# Reviewing a nanobody interface with SoxZ

A glutamate in a short loop marked one edge of the site on SoxZ, a subunit of the thiosulfate oxidation carrier complex of Alphaproteobacteria. Beside this acidic edge lay a face of strands rich in threonine, with a leucine, a valine and a lysine among them.

Target sequence: MKKPPRIKLPEAINPGQIIEVKTLATHVMETGNRKDGTGKIIPRNIIHTFTATFEGEEVFSATLGSGIAANPYIAFFMKVPGPGTLTLTWLDDAGTTTVEKVPLSVA

Starting nanobody: EVQLVESGGGLVQPGRSLTLSCAASGFLVVIFANGWYRQAPGKQRELVAAIDFDEITYADSVKGRFTISRDNAKNSIYLQMNSLRPEDTALYYCARLRTPGGKYKPKYWGQGTQVTVSS

The two are predicted to dock like this:
Amino acid sequence: MKKPPRIKLPEAINPGQIIEVKTLATHVMETGNRKDGTGKIIPRNIIHTFTATFEGEEVFSATLGSGIAANPYIAFFMKVPGPGTLTLTWLDDAGTTTVEKVPLSVA
Amino acid sequence: EVQLVESGGGLVQPGRSLTLSCAASGFLVVIFANGWYRQAPGKQRELVAAIDFDEITYADSVKGRFTISRDNAKNSIYLQMNSLRPEDTALYYCARLRTPGGKYKPKYWGQGTQVTVSS
């Protein structure tokens, strides 16, 4: 991805709170249905897998299809039992793995 | 179902090399921390090497001799073991790891592959 993903969290998190995590990735999401100027199919290149782990345990995952528009927005809820690291992973068809590690603090 | 299958163990002379492989299924190795552990007879399992995206950890006893790597296309992790010594003799396990407090805690294990280093 050309830009790092944007991630929005609540400013303050209490132990045990359920929070909403909002993410925005910059990605072309090329469907595999377009042709270039010579009539050849432009290969599909989408983010197909998004995974969120907290302290190494999966808390959310999504499989994306080619119907998802460019710059996909993904939001999910997670329980935060205490402080730890939230790791967000986007995998695309080009073999690119984008990882964001977000430390979560609790009040 | 999460499975980890080790291969590549064997009997080798001191100073030789082996490559261990761990084929994973039921999860993508790029997403989780994974590692190699070993257990010599009468001893506890000990961490040999771990890989968590681009972060790699080695036990002091193997630094400079062993290399962990990951192949995302084959969904596998590897341990290249060079300059093997008799004290490297052990049953080697692949594991998927949790990371509570930044520490590696194994959650899933393979069945192990034996490495024996002797004259």

Residues are numbered sequentially along each chain, with no antibody scheme applied. All structures and binding outcomes here were computed, and none was checked by experiment.

In the starting model, the binder's CDR3 met the acidic edge: T99 and G101 hydrogen-bonded to the target's E55–G56 loop, while R98 and K107 formed salt bridges with target E57. In CDR1, V30 rested on target L91 and T97, I31 on target T51, and F32 on target T53. CDR2 set F53 against target V99 and paired D52 with target K101. Each variant was compared with the template it came from, the best design up to that point.

## F32I

This CDR1 replacement was predicted to weaken binding greatly. Binder F32 had lain against target T53, and with isoleucine the complex could not be modelled reliably. A shorter, branched side chain may be unable to cover the threonine as a flat ring does.

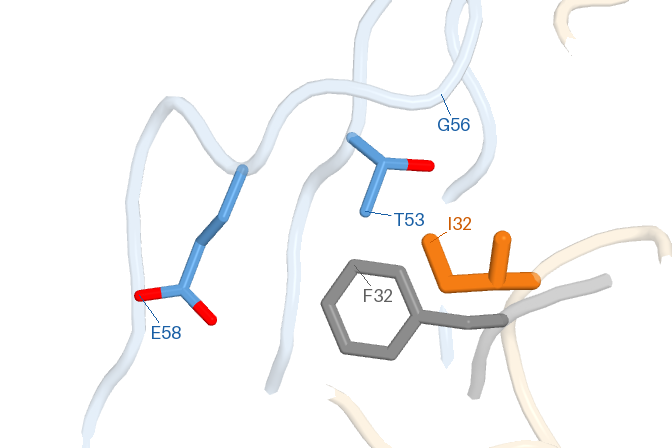
F32I beside target T53, G56 and E58, with the old side chain gray, the new one orange and target residues blue. Here and below, any dashes link polar atoms that lie close in one sampled model; the discussion ignores those that don't recur across predictions.

## I31F

Phenylalanine at binder position 31 brought a large predicted loss of binding. The isoleucine had packed against target T51, whereas the variant had no dependable pose. The ring was probably too bulky for the space over the strands.

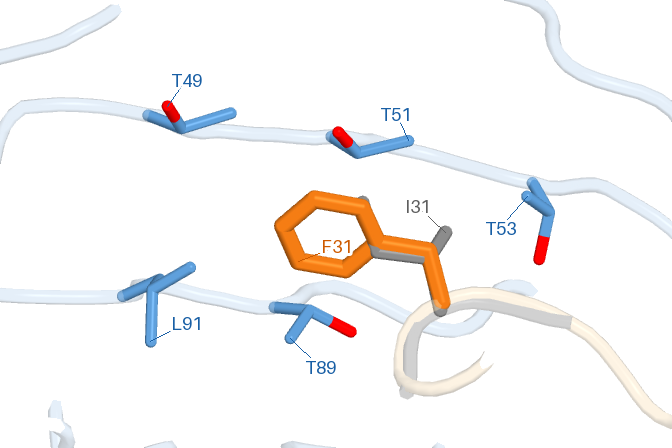
I31F among target T49, T51, T53, T89 and L91.

## L28I

L28I was predicted to strengthen binding, and the variant became the template. Binder L28 had only grazed target T49 and L91, but I28 packed against L91, and binder I31 gained contact with target T89. Moving the branch closer to the backbone apparently seated CDR1 better on the strands.

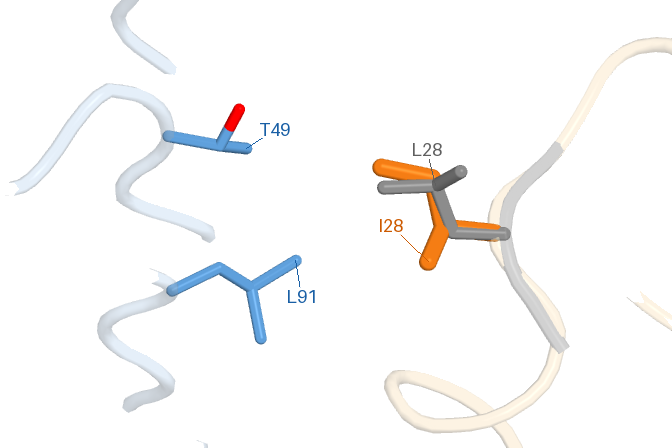
L28I with target T49 and L91.

## P100K

Predicted binding weakened sharply with P100K in CDR3. The proline had only brushed target E55, yet its replacement left no credible complex. Although lysine might seem a good partner for that glutamate, proline's restraint on the loop backbone may have mattered more.

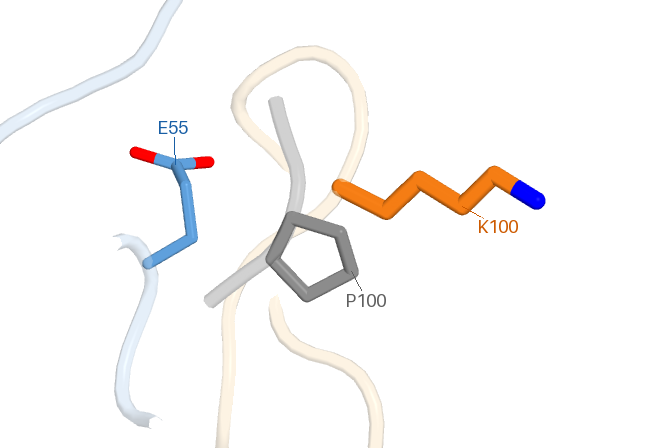
P100K near target E55.

## D52E+P100R

Together, these replacements were predicted to weaken binding severely. Binder D52 had formed a salt bridge with target K101, and P100 had sat at the fringe of target E55. No reliable pose emerged. The earlier P100K result cast suspicion on losing the proline, but this variant could not separate the two changes.

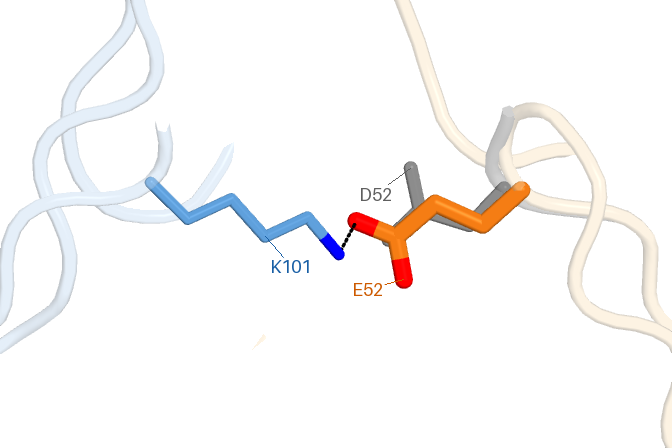
D52E with target K101.

## T99S

Modelled binding was far weaker with T99S. Binder T99 had made a backbone-to-backbone hydrogen bond with target E55 and further bonds to the backbone of E55 and G56. Serine kept the hydroxyl, but the nanobody could no longer be placed with confidence. Threonine's methyl group may have held that hydroxyl, or the loop itself, in position.

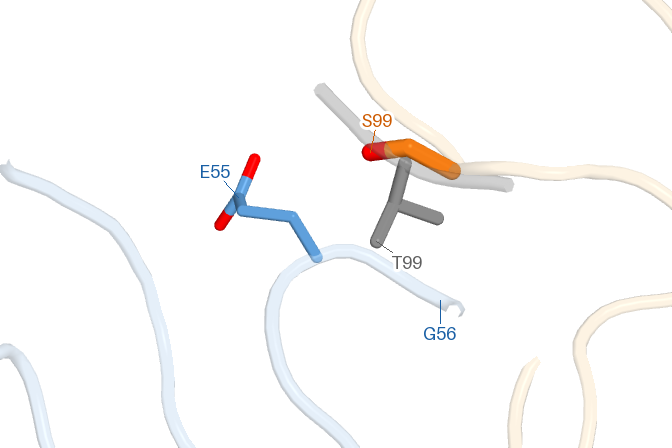
T99S at target E55 and G56.

## I31Y

Tyrosine at position 31 was predicted to weaken binding greatly. In the template, binder I31 nestled among target T51, T89 and L91, while the variant gave no trustworthy arrangement. Taken with I31F, this suggested that an aromatic ring did not fit, with or without a hydroxyl.

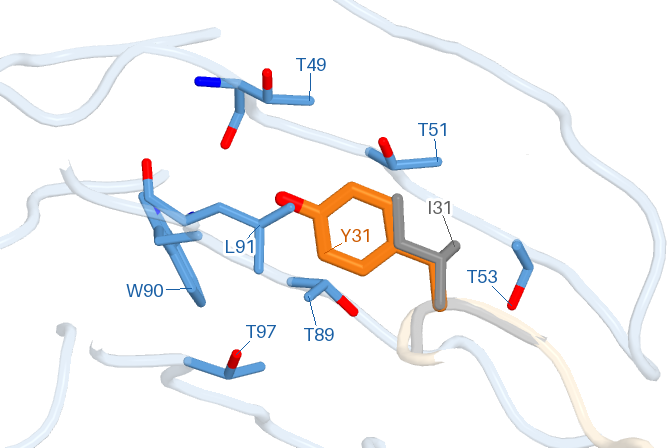
I31Y laid onto the template's pose, with target T49, T51, T53, T89, W90, L91 and T97.

## F53V+T99E

A steep fall in predicted binding followed F53V+T99E. Binder F53 had covered target T97 and V99, and binder T99 had bonded to the backbone of target E55 and G56. The variant's pose was unresolved. Valine offered less packing surface, and glutamate brought negative charge toward an acidic loop, so either could have been responsible.

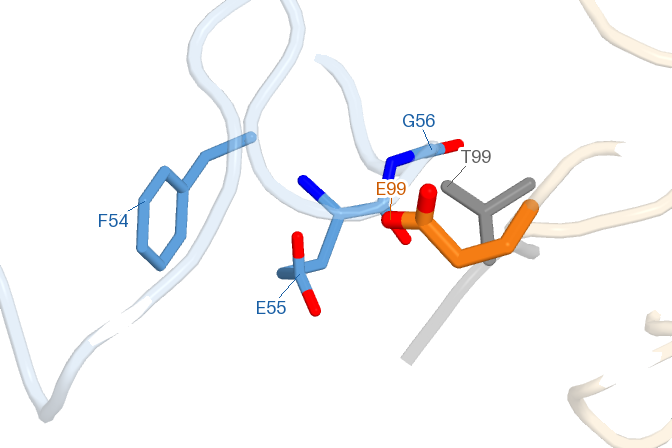
T99E laid onto the template's pose, with target F54, E55 and G56.

## I31P+T99L

This pair was predicted to make binding much weaker. Binder I31 had contacted target T51, T89 and L91, and binder T99 had engaged the target's loop backbone, but the variant yielded no convincing complex. Proline could have distorted CDR1, and leucine lacked threonine's hydroxyl. Their separate effects remained unknown.

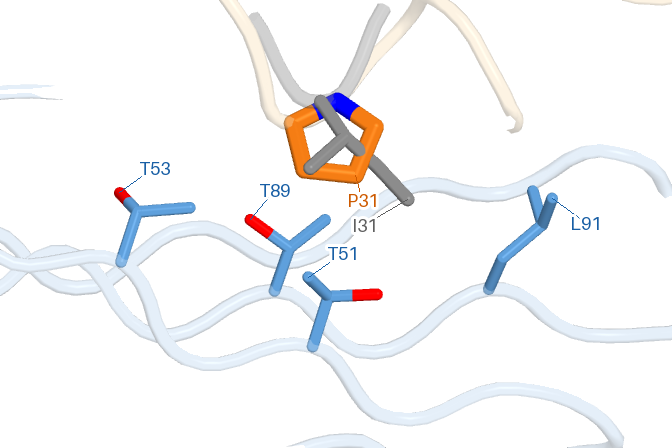
I31P among target T51, T53, T89 and L91.

## I28L+P100N

Restoring leucine at position 28 while placing asparagine at 100 weakened predicted binding greatly. Binder I28 had rested on target L91, with P100 lightly touching target E55, and no secure pose survived the change. Because L28 had supported a pose in the starting design, proline loss was the likelier cause, though it was not isolated.

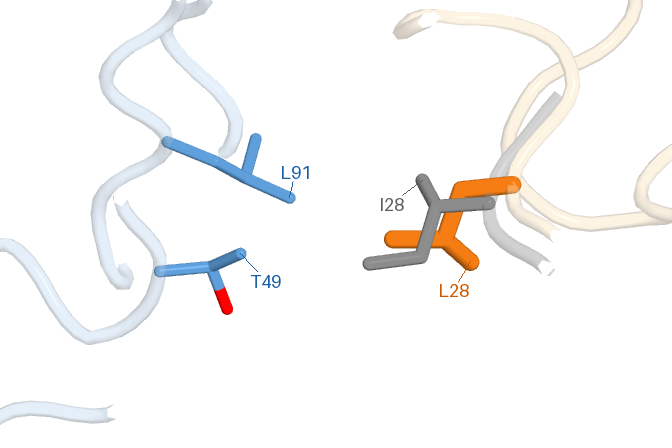
I28L with target T49 and L91.

## D52E

On its own, D52E was predicted to strengthen binding, and it joined L28I in the template. Binder E52 kept the salt bridge with target K101, while binder I31 lost its contact with target T89. The longer side chain may have reached the lysine more comfortably, although the contacts alone did not explain the gain. The result also pointed to P100R as the damaging part of D52E+P100R.

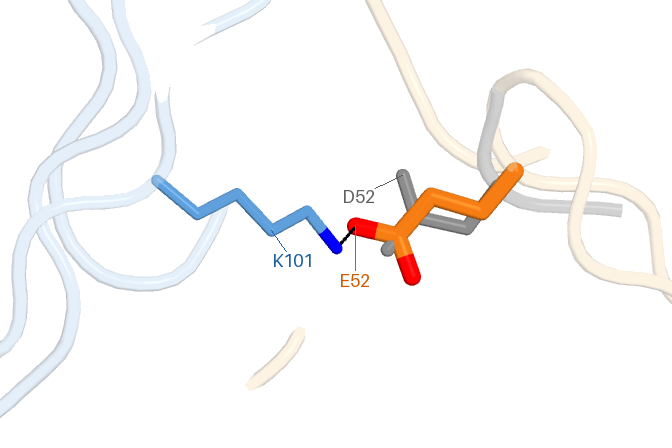
D52E facing target K101.

## F53L

Predicted binding stayed about level with F53L, so the template was retained. Binder F53 had spread over target T87, T97, V99 and K101, whereas leucine packed only against V99, and binder I31 regained target T89. The ring's wider coverage either contributed little or was offset by that CDR1 contact.

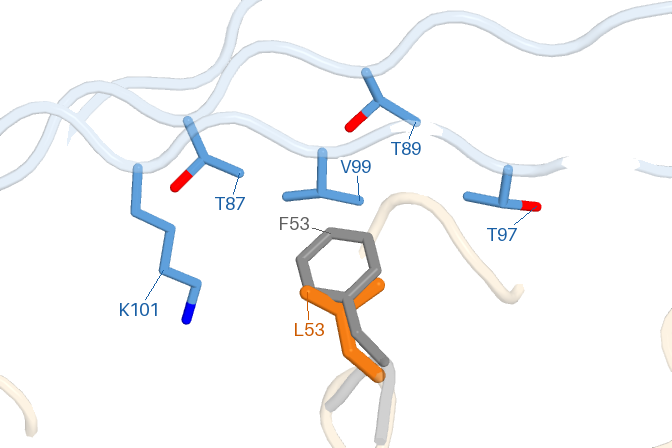
F53L over target T87, T89, T97, V99 and K101.

## K107R

K107R left expected binding essentially unchanged and was not carried forward. Binder K107 had both packed against target E57 and formed a salt bridge with it. Arginine kept only the salt bridge, suggesting that positive charge mattered more here than side-chain shape.

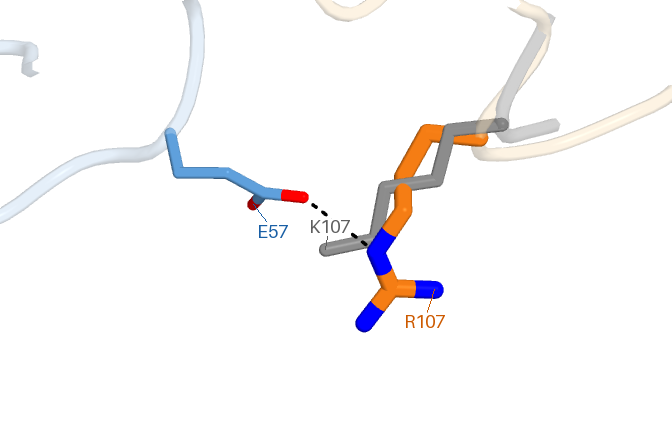
K107R beside target E57.

## I31T

Threonine at position 31 was predicted to weaken binding by a wide margin. Binder I31 had packed against target T51 and L91, while T31 met T51 and T89. Binder V30 also lost target L91, although I28 gained target T49. Threonine shares isoleucine's branching but is smaller and polar, and the reduced hydrophobic cover of L91 plausibly accounted for the loss.

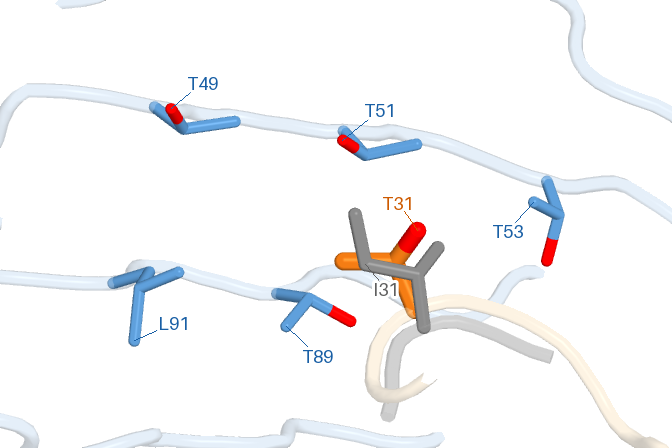
I31T among target T49, T51, T53, T89 and L91.

## F53E

Binding was predicted to weaken with F53E. Glutamate retained target V99 but gave up the ring's contacts with T87, T97 and K101, and it formed no salt bridge with that lysine. Binder V30 and I31 both lost target L91, while I31 gained T89. Since leucine had tolerated the same reduced footprint, the likelier costs were a charge against valine and the disturbed CDR1 packing.

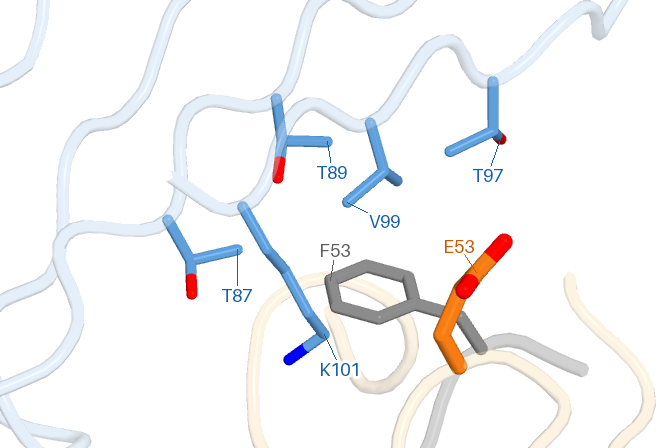
F53E over target T87, T89, T97, V99 and K101.

## F53H+E55S

These CDR2 replacements were together predicted to strengthen binding, and both entered the template. Of the phenylalanine's contacts, binder H53 kept only target V99. The binder's own E55 had just skimmed target K101, and S55 made no persistent target contact. The contacts did not explain the improvement. Removing a negative charge near binder E52 might have helped, but neither replacement was tested alone.

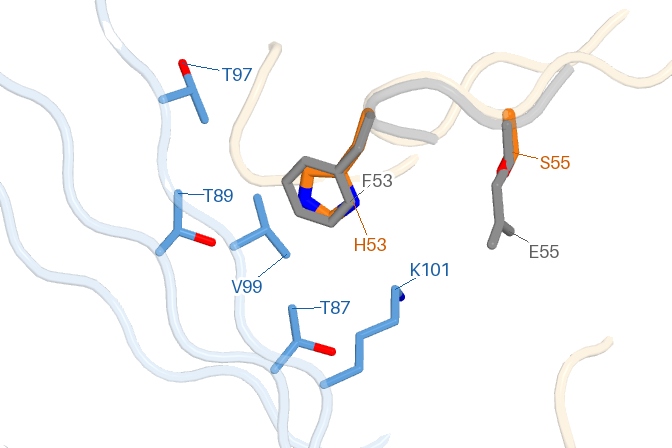
F53H+E55S with target T87, T89, T97, V99 and K101.

## R98G

R98G weakened computed binding and was set aside. Binder R98 had lain against target E57 in a salt bridge, whereas glycine made only glancing contact with target E55, G56 and E57. Binder R96 picked up a salt bridge to E57, but K107 lost its own. The substitute pairing apparently fell short, and glycine may also have loosened CDR3.

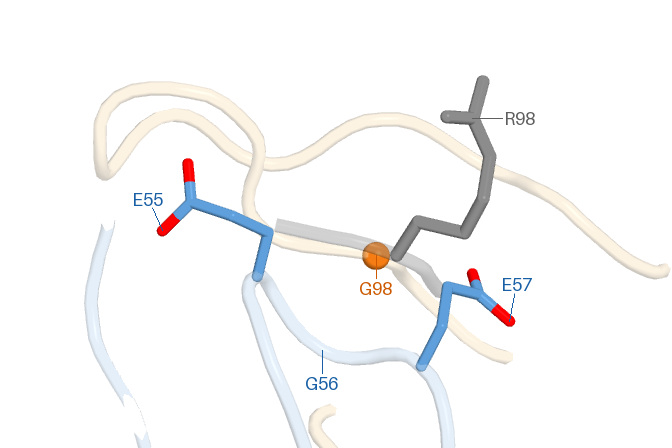
R98G near target E55, G56 and E57.

## L28I+D52E+F53H+E55S

The best design overall carried these four replacements. It had a confidently modelled interface and was predicted to bind far more strongly than the starting nanobody.

Final sequence: EVQLVESGGGLVQPGRSLTLSCAASGFIVVIFANGWYRQAPGKQRELVAAIEHDSITYADSVKGRFTISRDNAKNSIYLQMNSLRPEDTALYYCARLRTPGGKYKPKYWGQGTQVTVSS

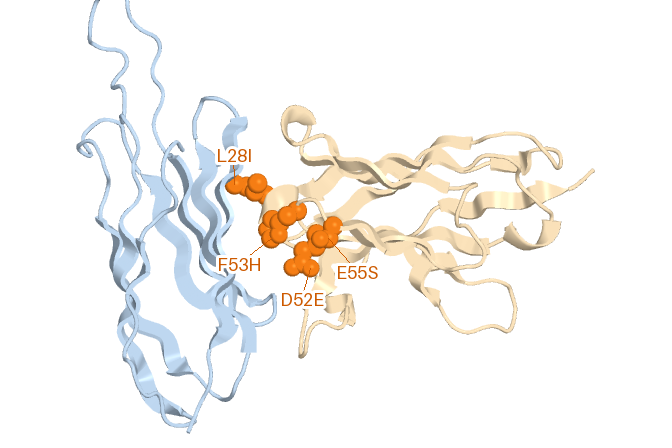
The whole final complex, with the target pale blue, the binder pale orange and side chains that differ from the start as orange spheres.

## What the predictions favored on SoxZ

On the strand face, the predictions favored closely fitted hydrophobic side chains in CDR1. Binder I28, V30 and I31 gathered on target L91 in the final model, with I31 also reaching target T51 and T89, and binder F32 covered target T53. Aromatic rings or threonine at position 31, and isoleucine at 32, were all costly.

At the acidic edge, the models preferred CDR3 as it began. Binder T99 and G101 supplied hydrogen bonds to the target loop, and R98 and a positive residue at 107, either lysine or arginine, paired with target E57. Glycine at 98 was unfavorable. Every variant that replaced binder T99 or P100 fared far worse, even though the proline made almost no contact.

CDR2 allowed more latitude. Glutamate was favored over aspartate at binder position 52, opposite target K101. Position 53 could cover target V99 with phenylalanine or leucine, and histidine there together with serine at 55 gave the best prediction, while glutamate at 53 was a choice to avoid.